A minibinder against an Actinomycetota ACT domain-containing protein

Target, an ACT domain-containing protein from Actinomycetota: MILRQVSVFLESEQGRLAPVVRHLADRGVNLRALMLAETDRFGIVRFIADDADAALAAVQELGVTARISEVFGVEVSDRPGGLADLLTLLDRARVSVEYLYAELAEIDGRALLVLKLTPPEVAQQVLAEAGLG

Starting minibinder, 92 residues: GISLPEAVRRWLRTQGDLELLKVSHKPDESGDLNVVEFEVEDLKKSKIFYIAMSIALLFLEANGLDVDDIDRYDVRPIQLAPNLLRVIIKRK

The predicted pose of the binder on its target:
Amino acid sequence: MILRQVSVFLESEQGRLAPVVRHLADRGVNLRALMLAETDRFGIVRFIADDADAALAAVQELGVTARISEVFGVEVSDRPGGLADLLTLLDRARVSVEYLYAELAEIDGRALLVLKLTPPEVAQQVLAEAGLG
Amino acid sequence: GISLPEAVRRWLRTQGDLELLKVSHKPDESGDLNVVEFEVEDLKKSKIFYIAMSIALLFLEANGLDVDDIDRYDVRPIQLAPNLLRVIIKRK
């Protein structure tokens, strides 16, 4: 359930995201999940790839700032209430969700959620006890 | 842990098209404002954002912070002269 996320820092100007995604594709890097967050001065692209090290190396070829960090992966039912049940569990354990995003493709009625959870030690224990870890 | 100026010097040396002259670091007394200034020959405007974010991430690492803690900081590069860049890292 621990995933290696790549974070890429891009200037907030038009046309910055598409070249990154195209370059990853040209290098044969598969993206499982991706999000874009914007601030006043820059954007952060966060993604899960099949090979995080290959993805990092490919992005760095473009001369952009990038890092790998650890996040949680949790499979949930795509039925109504699946996400709500997870968030309720985490809230009751006083685990904060800093951000989350979902896998691009659903498989067999289940979706992979990617979550940044704090504190991670408590999050890992809570997920494991719930059979989600 | 190494100091932020040392981490910045090491990183700048890995950037083969940048020649480092000086690095200084001035945190304020509260720790909410951090200023890194450095002189680099042939500083291209197209490199300023890359350099600023890289220094900001080095700041986070030097303080034992996670990459996602960047959301708690404003990062502002200011080119003071053709060869002089100031990067301001301020807690939101």

The site lay mostly on the target's strands, where nonpolar Phe9, Phe42 and Ile44 were accompanied by basic Arg46, Arg67 and Lys116, with Arg41 and Thr65 on loops. The binder met it mainly through helix 2 (Phe49, Tyr50, Met53, Ser54, Leu57, Glu61) and helix 3 (Val67, Asp68, Ile70). All structures and binding outcomes here came from computation, not experiment.

The first variant, F49H/S54N/L57W, altered helix 2. Phe49 had packed against target Phe9, Leu10, Glu11 and Phe42, Ser54 had hydrogen-bonded to target Thr65, and Leu57 had touched target Phe9, Thr65 and Arg67. The variant scored below the start. Asn54 kept the hydrogen bond and Trp57 spread across more of the target, but the binder shifted and His49 touched only target Arg41. Lost nonpolar packing or the tryptophan's bulk may have been responsible.

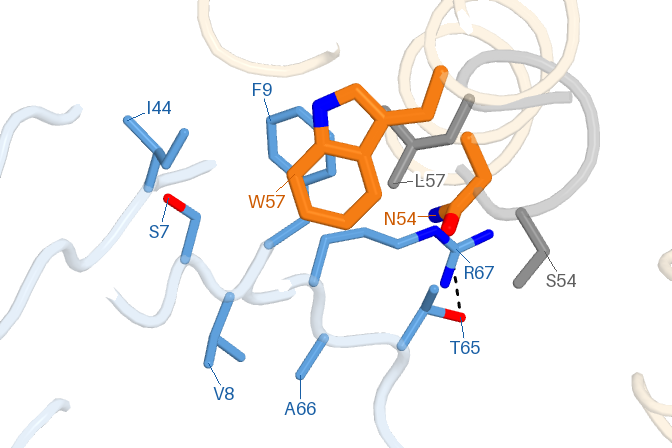
L57W and S54N near target Phe9, Thr65 and Arg67, with old side chains gray, new ones orange and target residues blue. Each close-up shows one of several predicted models, with close polar atoms joined by dashes; the text goes by what most predictions agree on, which may be fewer bonds.

V67I/I70K changed helix 3, where both old residues lay against target Phe9 and Val67 also met target Arg67. It underperformed the start in silico. Ile67 stayed on the target's Phe9, but Lys70 sat close to target Arg46, and binder Phe49 lost much of its packing. A positive charge probably suited this basic neighborhood poorly.

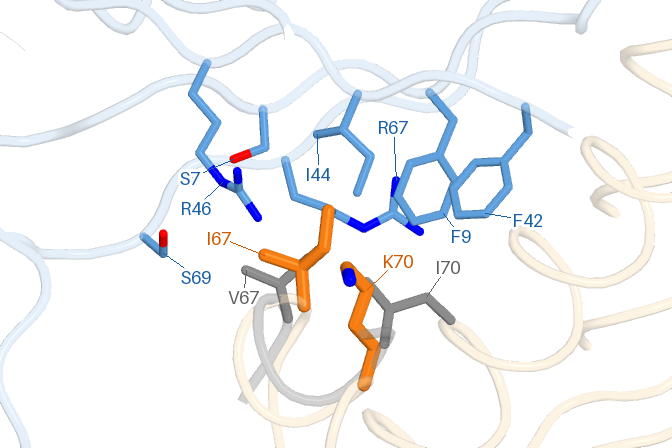
V67I and I70K with target Phe9, Arg46 and Arg67.

L57A/E61G removed the leucine that rested on target Phe9, Thr65 and Arg67, along with the glutamate salt-bridged to that arginine. The pair was expected to reduce affinity sharply. No reliable bound arrangement emerged. Both changes stripped away contacting atoms, and glycine may also have destabilized helix 2.

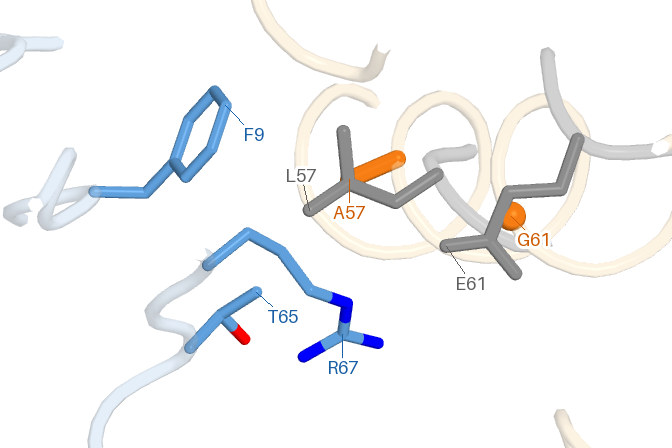
L57A and E61G with target Phe9, Thr65 and Arg67.

M53F/D68L/I70S spanned both interface helices. Met53 had touched target Phe9, Phe42 and Thr65, and Ile70 target Phe9, while Asp68 had formed salt bridges with target Arg46 and Lys116 and a hydrogen bond with target Tyr99. This variant scored far below the start and could not be placed with confidence. Losing the aspartate's polar network was a plausible cause, though the other changes could have contributed.

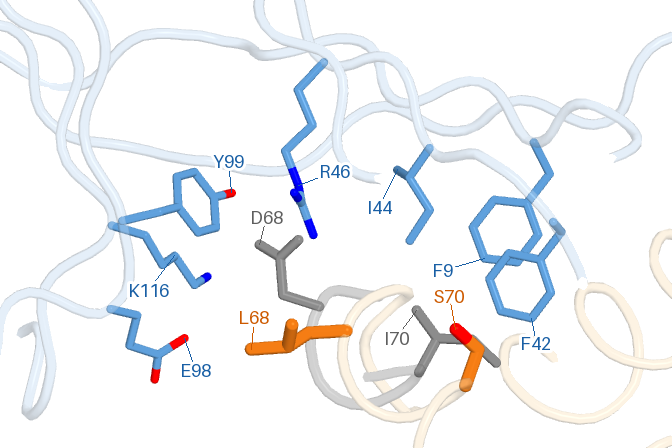
D68L and I70S with target Phe9, Arg46, Tyr99 and Lys116.

P5K/S54D replaced a helix 1 proline that had no lasting target contact and the serine bonded to target Thr65. It outperformed the start in silico and became the running best. Asp54 kept the hydrogen bond and added a salt bridge to target Arg67, while Lys5 stayed off the interface. Binder Tyr50 also gained a hydrogen bond to the backbone of target Glu11. The new charge pair seemed the likeliest source of the gain.

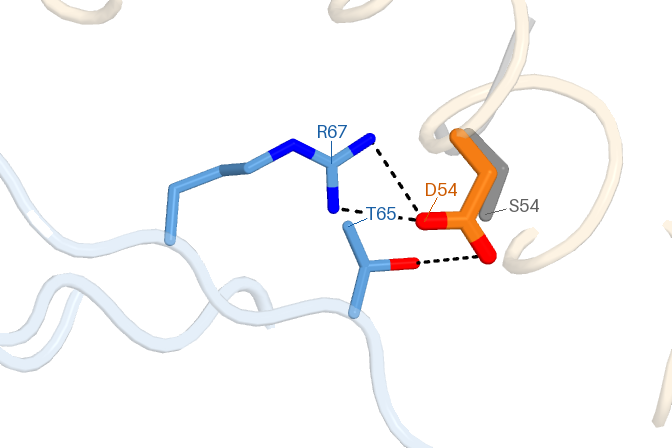
S54D beside target Thr65 and Arg67.

D66Y/D68I exchanged two aspartates: Asp66, in a loop, had paired with target Lys116, and Asp68 with target Arg46 and Lys116. The result scored below the running best. Tyr66 found no stable partner, and Ile68 merely rested against target Glu98 and Lys116. New salt bridges elsewhere, including binder Asp71 to target Arg46, apparently did not make up for the lost acids.

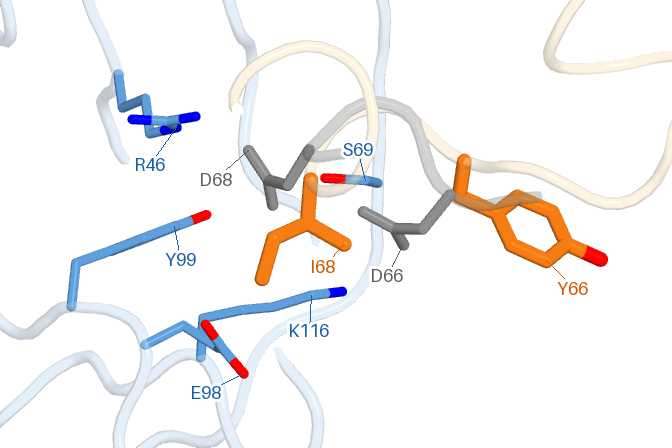
D68I and D66Y with target Arg46, Glu98, Tyr99 and Lys116.

F49R/Y50I/D68M again replaced Asp68, together with two aromatics. Phe49 had lain against target Leu10, Glu11 and Phe42, and Tyr50 had contacted target Glu11, Val64 and Thr65. In silico, the variant underperformed by a wide margin. Its position on the target was uncertain, so a combined loss of ring packing and salt bridges could only be inferred.

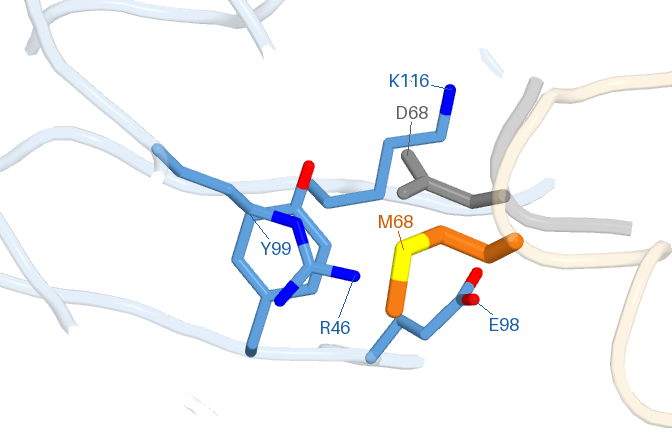
D68M, laid onto the earlier design's pose, with target Arg46, Glu98, Tyr99 and Lys116.

Next came Y50M/V67N. Tyr50 had packed against target Val64 and hydrogen-bonded to the backbone of target Glu11, and Val67 had touched target Phe9 and Arg67. These changes were expected to reduce affinity. Met50 retained only a backbone hydrogen bond to target Thr65, and Asn67 lost contact with target Phe9. Thinner packing at either position could explain the drop.

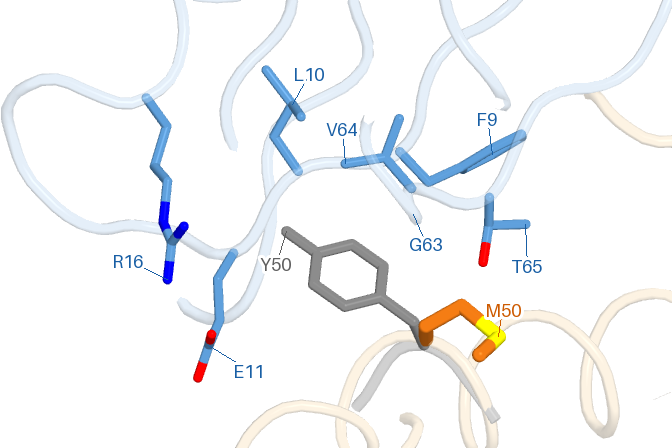
Y50M with target Glu11, Val64 and Thr65.

Y50S/V67Q/D74E revisited those positions and also lengthened Asp74, a strand 3 residue paired with target Arg41. It scored below the running best. Glu74 preserved that pairing and Ser50 bonded to the backbone of target Gly63, but Ser50 left target Val64 and Gln67 left target Phe9. Binder Glu61 also lost its salt bridge. Polar contacts seemed a poor substitute for the original packing.

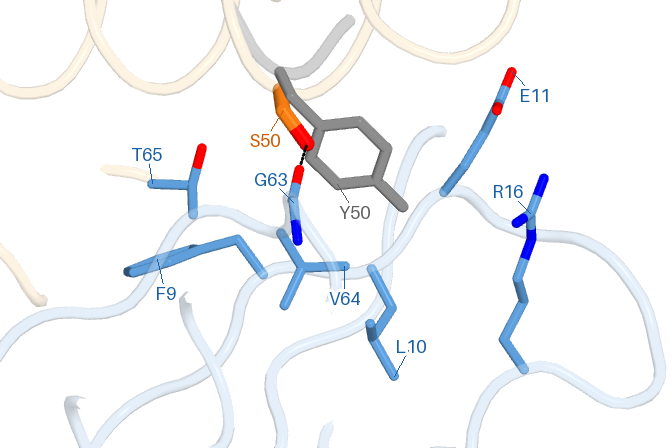
Y50S with target Gly63, Val64 and Thr65.

Y50W/D54S enlarged the ring lying on target Val64 and restored serine where Asp54 had engaged target Thr65 and Arg67. The combination underperformed in silico. Trp50 still touched target Val64 and Ser54 still bonded to target Thr65, but position 54 lost its salt bridge and position 50 its bond to target Glu11. This fitted a useful role for Asp54 without isolating it.

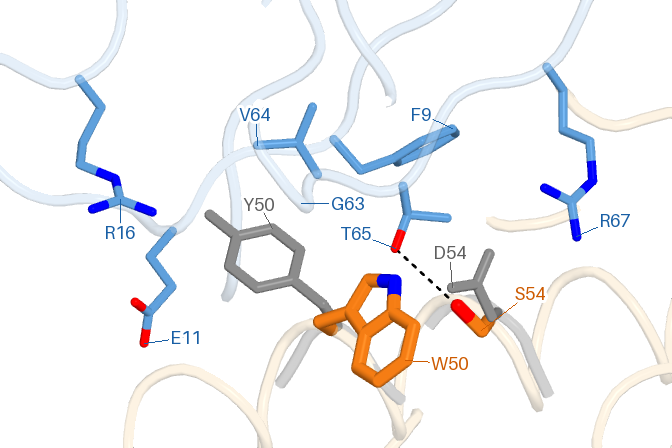
Y50W and D54S with target Glu11, Val64, Thr65 and Arg67.

F49K/L57Q put polar side chains where Phe49 had met target Leu10, Glu11 and Phe42 and Leu57 had met target Phe9 and Arg67. A large reduction in affinity was expected. The prediction settled on no trustworthy binding mode, suggesting that helix 2 relied on nonpolar packing at one or both positions.

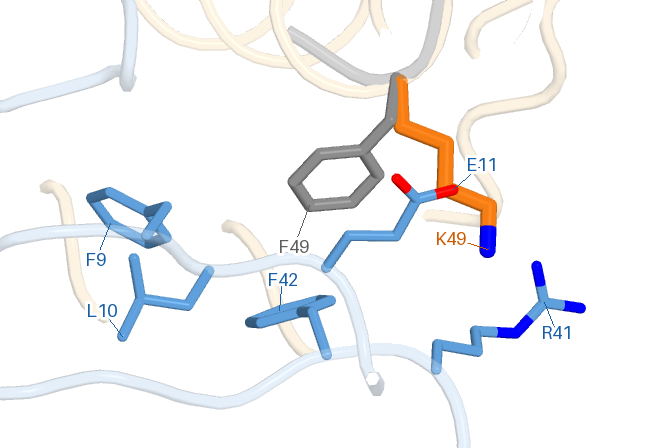
F49K, laid onto the earlier design's pose, with target Leu10, Glu11 and Phe42.

K5P/A62V returned proline to helix 1 and enlarged an alanine in helix 2, at positions with no persistent target contact. The variant scored above the running best and took its place, carrying Asp54 along. Neither new residue engaged the target, so the contacts did not explain the gain.

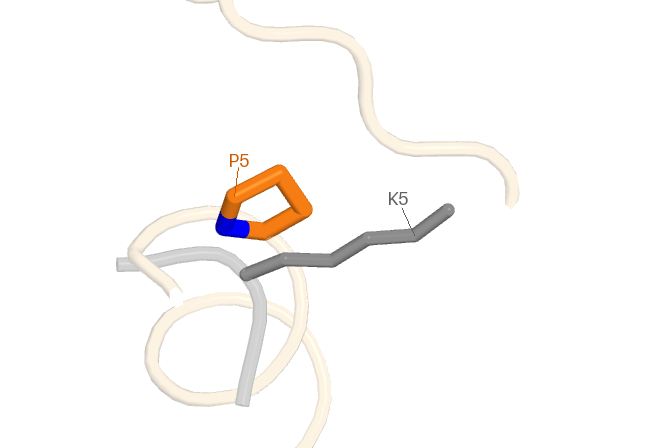
K5P, with no target residue near enough to draw.

M53F/L57F introduced rings where Met53 had packed against target Phe9, Phe42 and Thr65, and Leu57 against target Phe9 and Arg67. It scored far below the running best. Phe57 held on to the leucine's partners, but Phe53 kept only target Phe42. Binder Asp54 lost its hydrogen bond, and binder Val67 slipped off target Phe9. The rigid rings probably fitted less well than the aliphatic chains had.

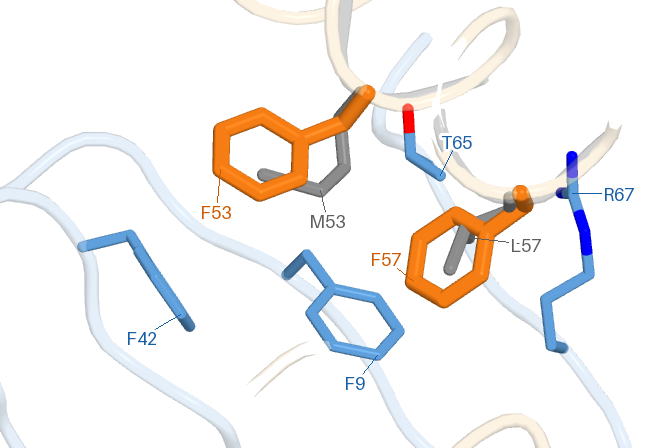
L57F and M53F with target Phe9, Phe42, Thr65 and Arg67.

L58E/D71M changed two marginal residues. Leu58 in helix 2 had grazed target Arg67, and Asp71 in helix 3 had only brushed target Thr39, Phe42, Ile44 and Arg46. The variant scored about level with the running best and was not kept. Glu58 formed a salt bridge with target Arg67 and Met71 packed against target Thr39 and Phe42, so added contacts alone did not ensure a gain.

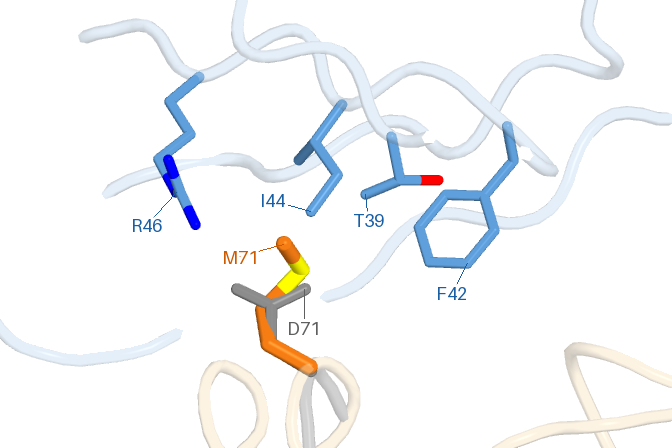
D71M with target Thr39, Phe42, Ile44 and Arg46.

L12F/F38V/D71L replaced the same lightly engaged aspartate, plus residues in helix 1 and strand 2 that lay off the interface. It was expected to enhance affinity and became the running best. Leu71 settled against target Phe42 and Ile44, while Phe12 and Val38 made no lasting target contact. Leucine plausibly suited this nonpolar patch, reaching the isoleucine that methionine had missed, although the other changes may have helped through the binder's fold.

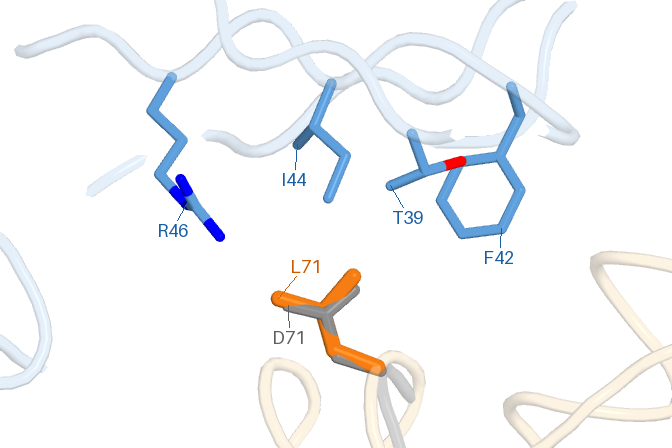
D71L with target Thr39, Phe42, Ile44 and Arg46.

E61L/L71A removed the glutamate paired with target Arg67 and shortened the leucine on target Phe42 and Ile44. This variant underperformed in silico. Neither new residue held a target contact, so the lost salt bridge, the lost packing or both probably mattered.

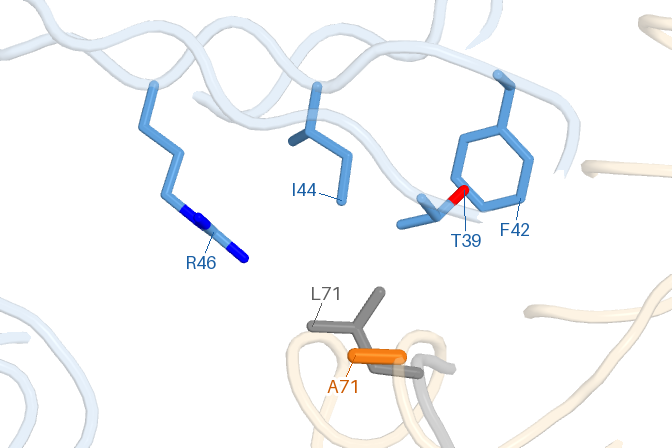
L71A with target Thr39, Phe42, Ile44 and Arg46.

A56I/L57Y enlarged neighbors in helix 2, where Ala56 had no regular target partner and Leu57 touched target Phe9 and Arg67. It scored far below the running best. Tyr57 met the same partners and Ile56 met none, but binder Leu71 came away from target Phe42. The contacts hardly explained so large a drop. Still, every variant with a ring at position 57 had fared worse, hinting at limited room there.

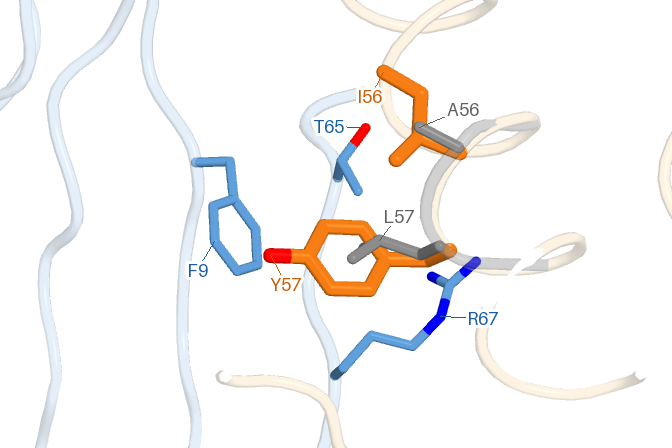
L57Y and A56I with target Phe9, Thr65 and Arg67.

The best design overall carried L12F/F38V/S54D/A62V/D71L relative to the start. It scored far above the start, and its interface was predicted with confidence.

Final sequence: GISLPEAVRRWFRTQGDLELLKVSHKPDESGDLNVVEVEVEDLKKSKIFYIAMDIALLFLEVNGLDVDDILRYDVRPIQLAPNLLRVIIKRK

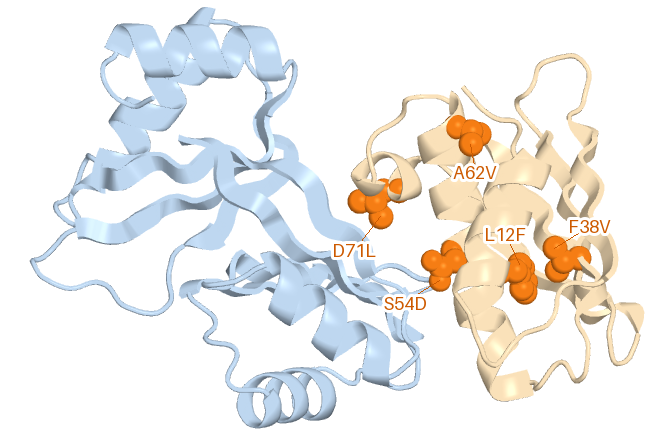
The final complex, with the target pale blue, the binder pale orange and side chains that differ from the start as orange spheres.

The predictions favored a nonpolar binder face over the target's Phe9, Phe42, Ile44 and Val64. On helix 2 this meant aromatic Phe49 and Tyr50 followed by aliphatic Met53 and Leu57, and on helix 3 it meant branched Val67, Ile70 and Leu71. Around that face they favored acids: binder Asp54 and Glu61 for target Arg67, binder Asp66 for target Lys116, and binder Asp68 for target Arg46, Tyr99 and Lys116.

Because changes always came in groups, each position's preference remained an inference. On the binder, the predictions disfavored variants with rings at 53 or 57, a small or polar residue at 57, polar or basic replacements at 49, 67 or 70, any tested substitute for Tyr50, or loss of the acids at 54, 61, 66 and 68.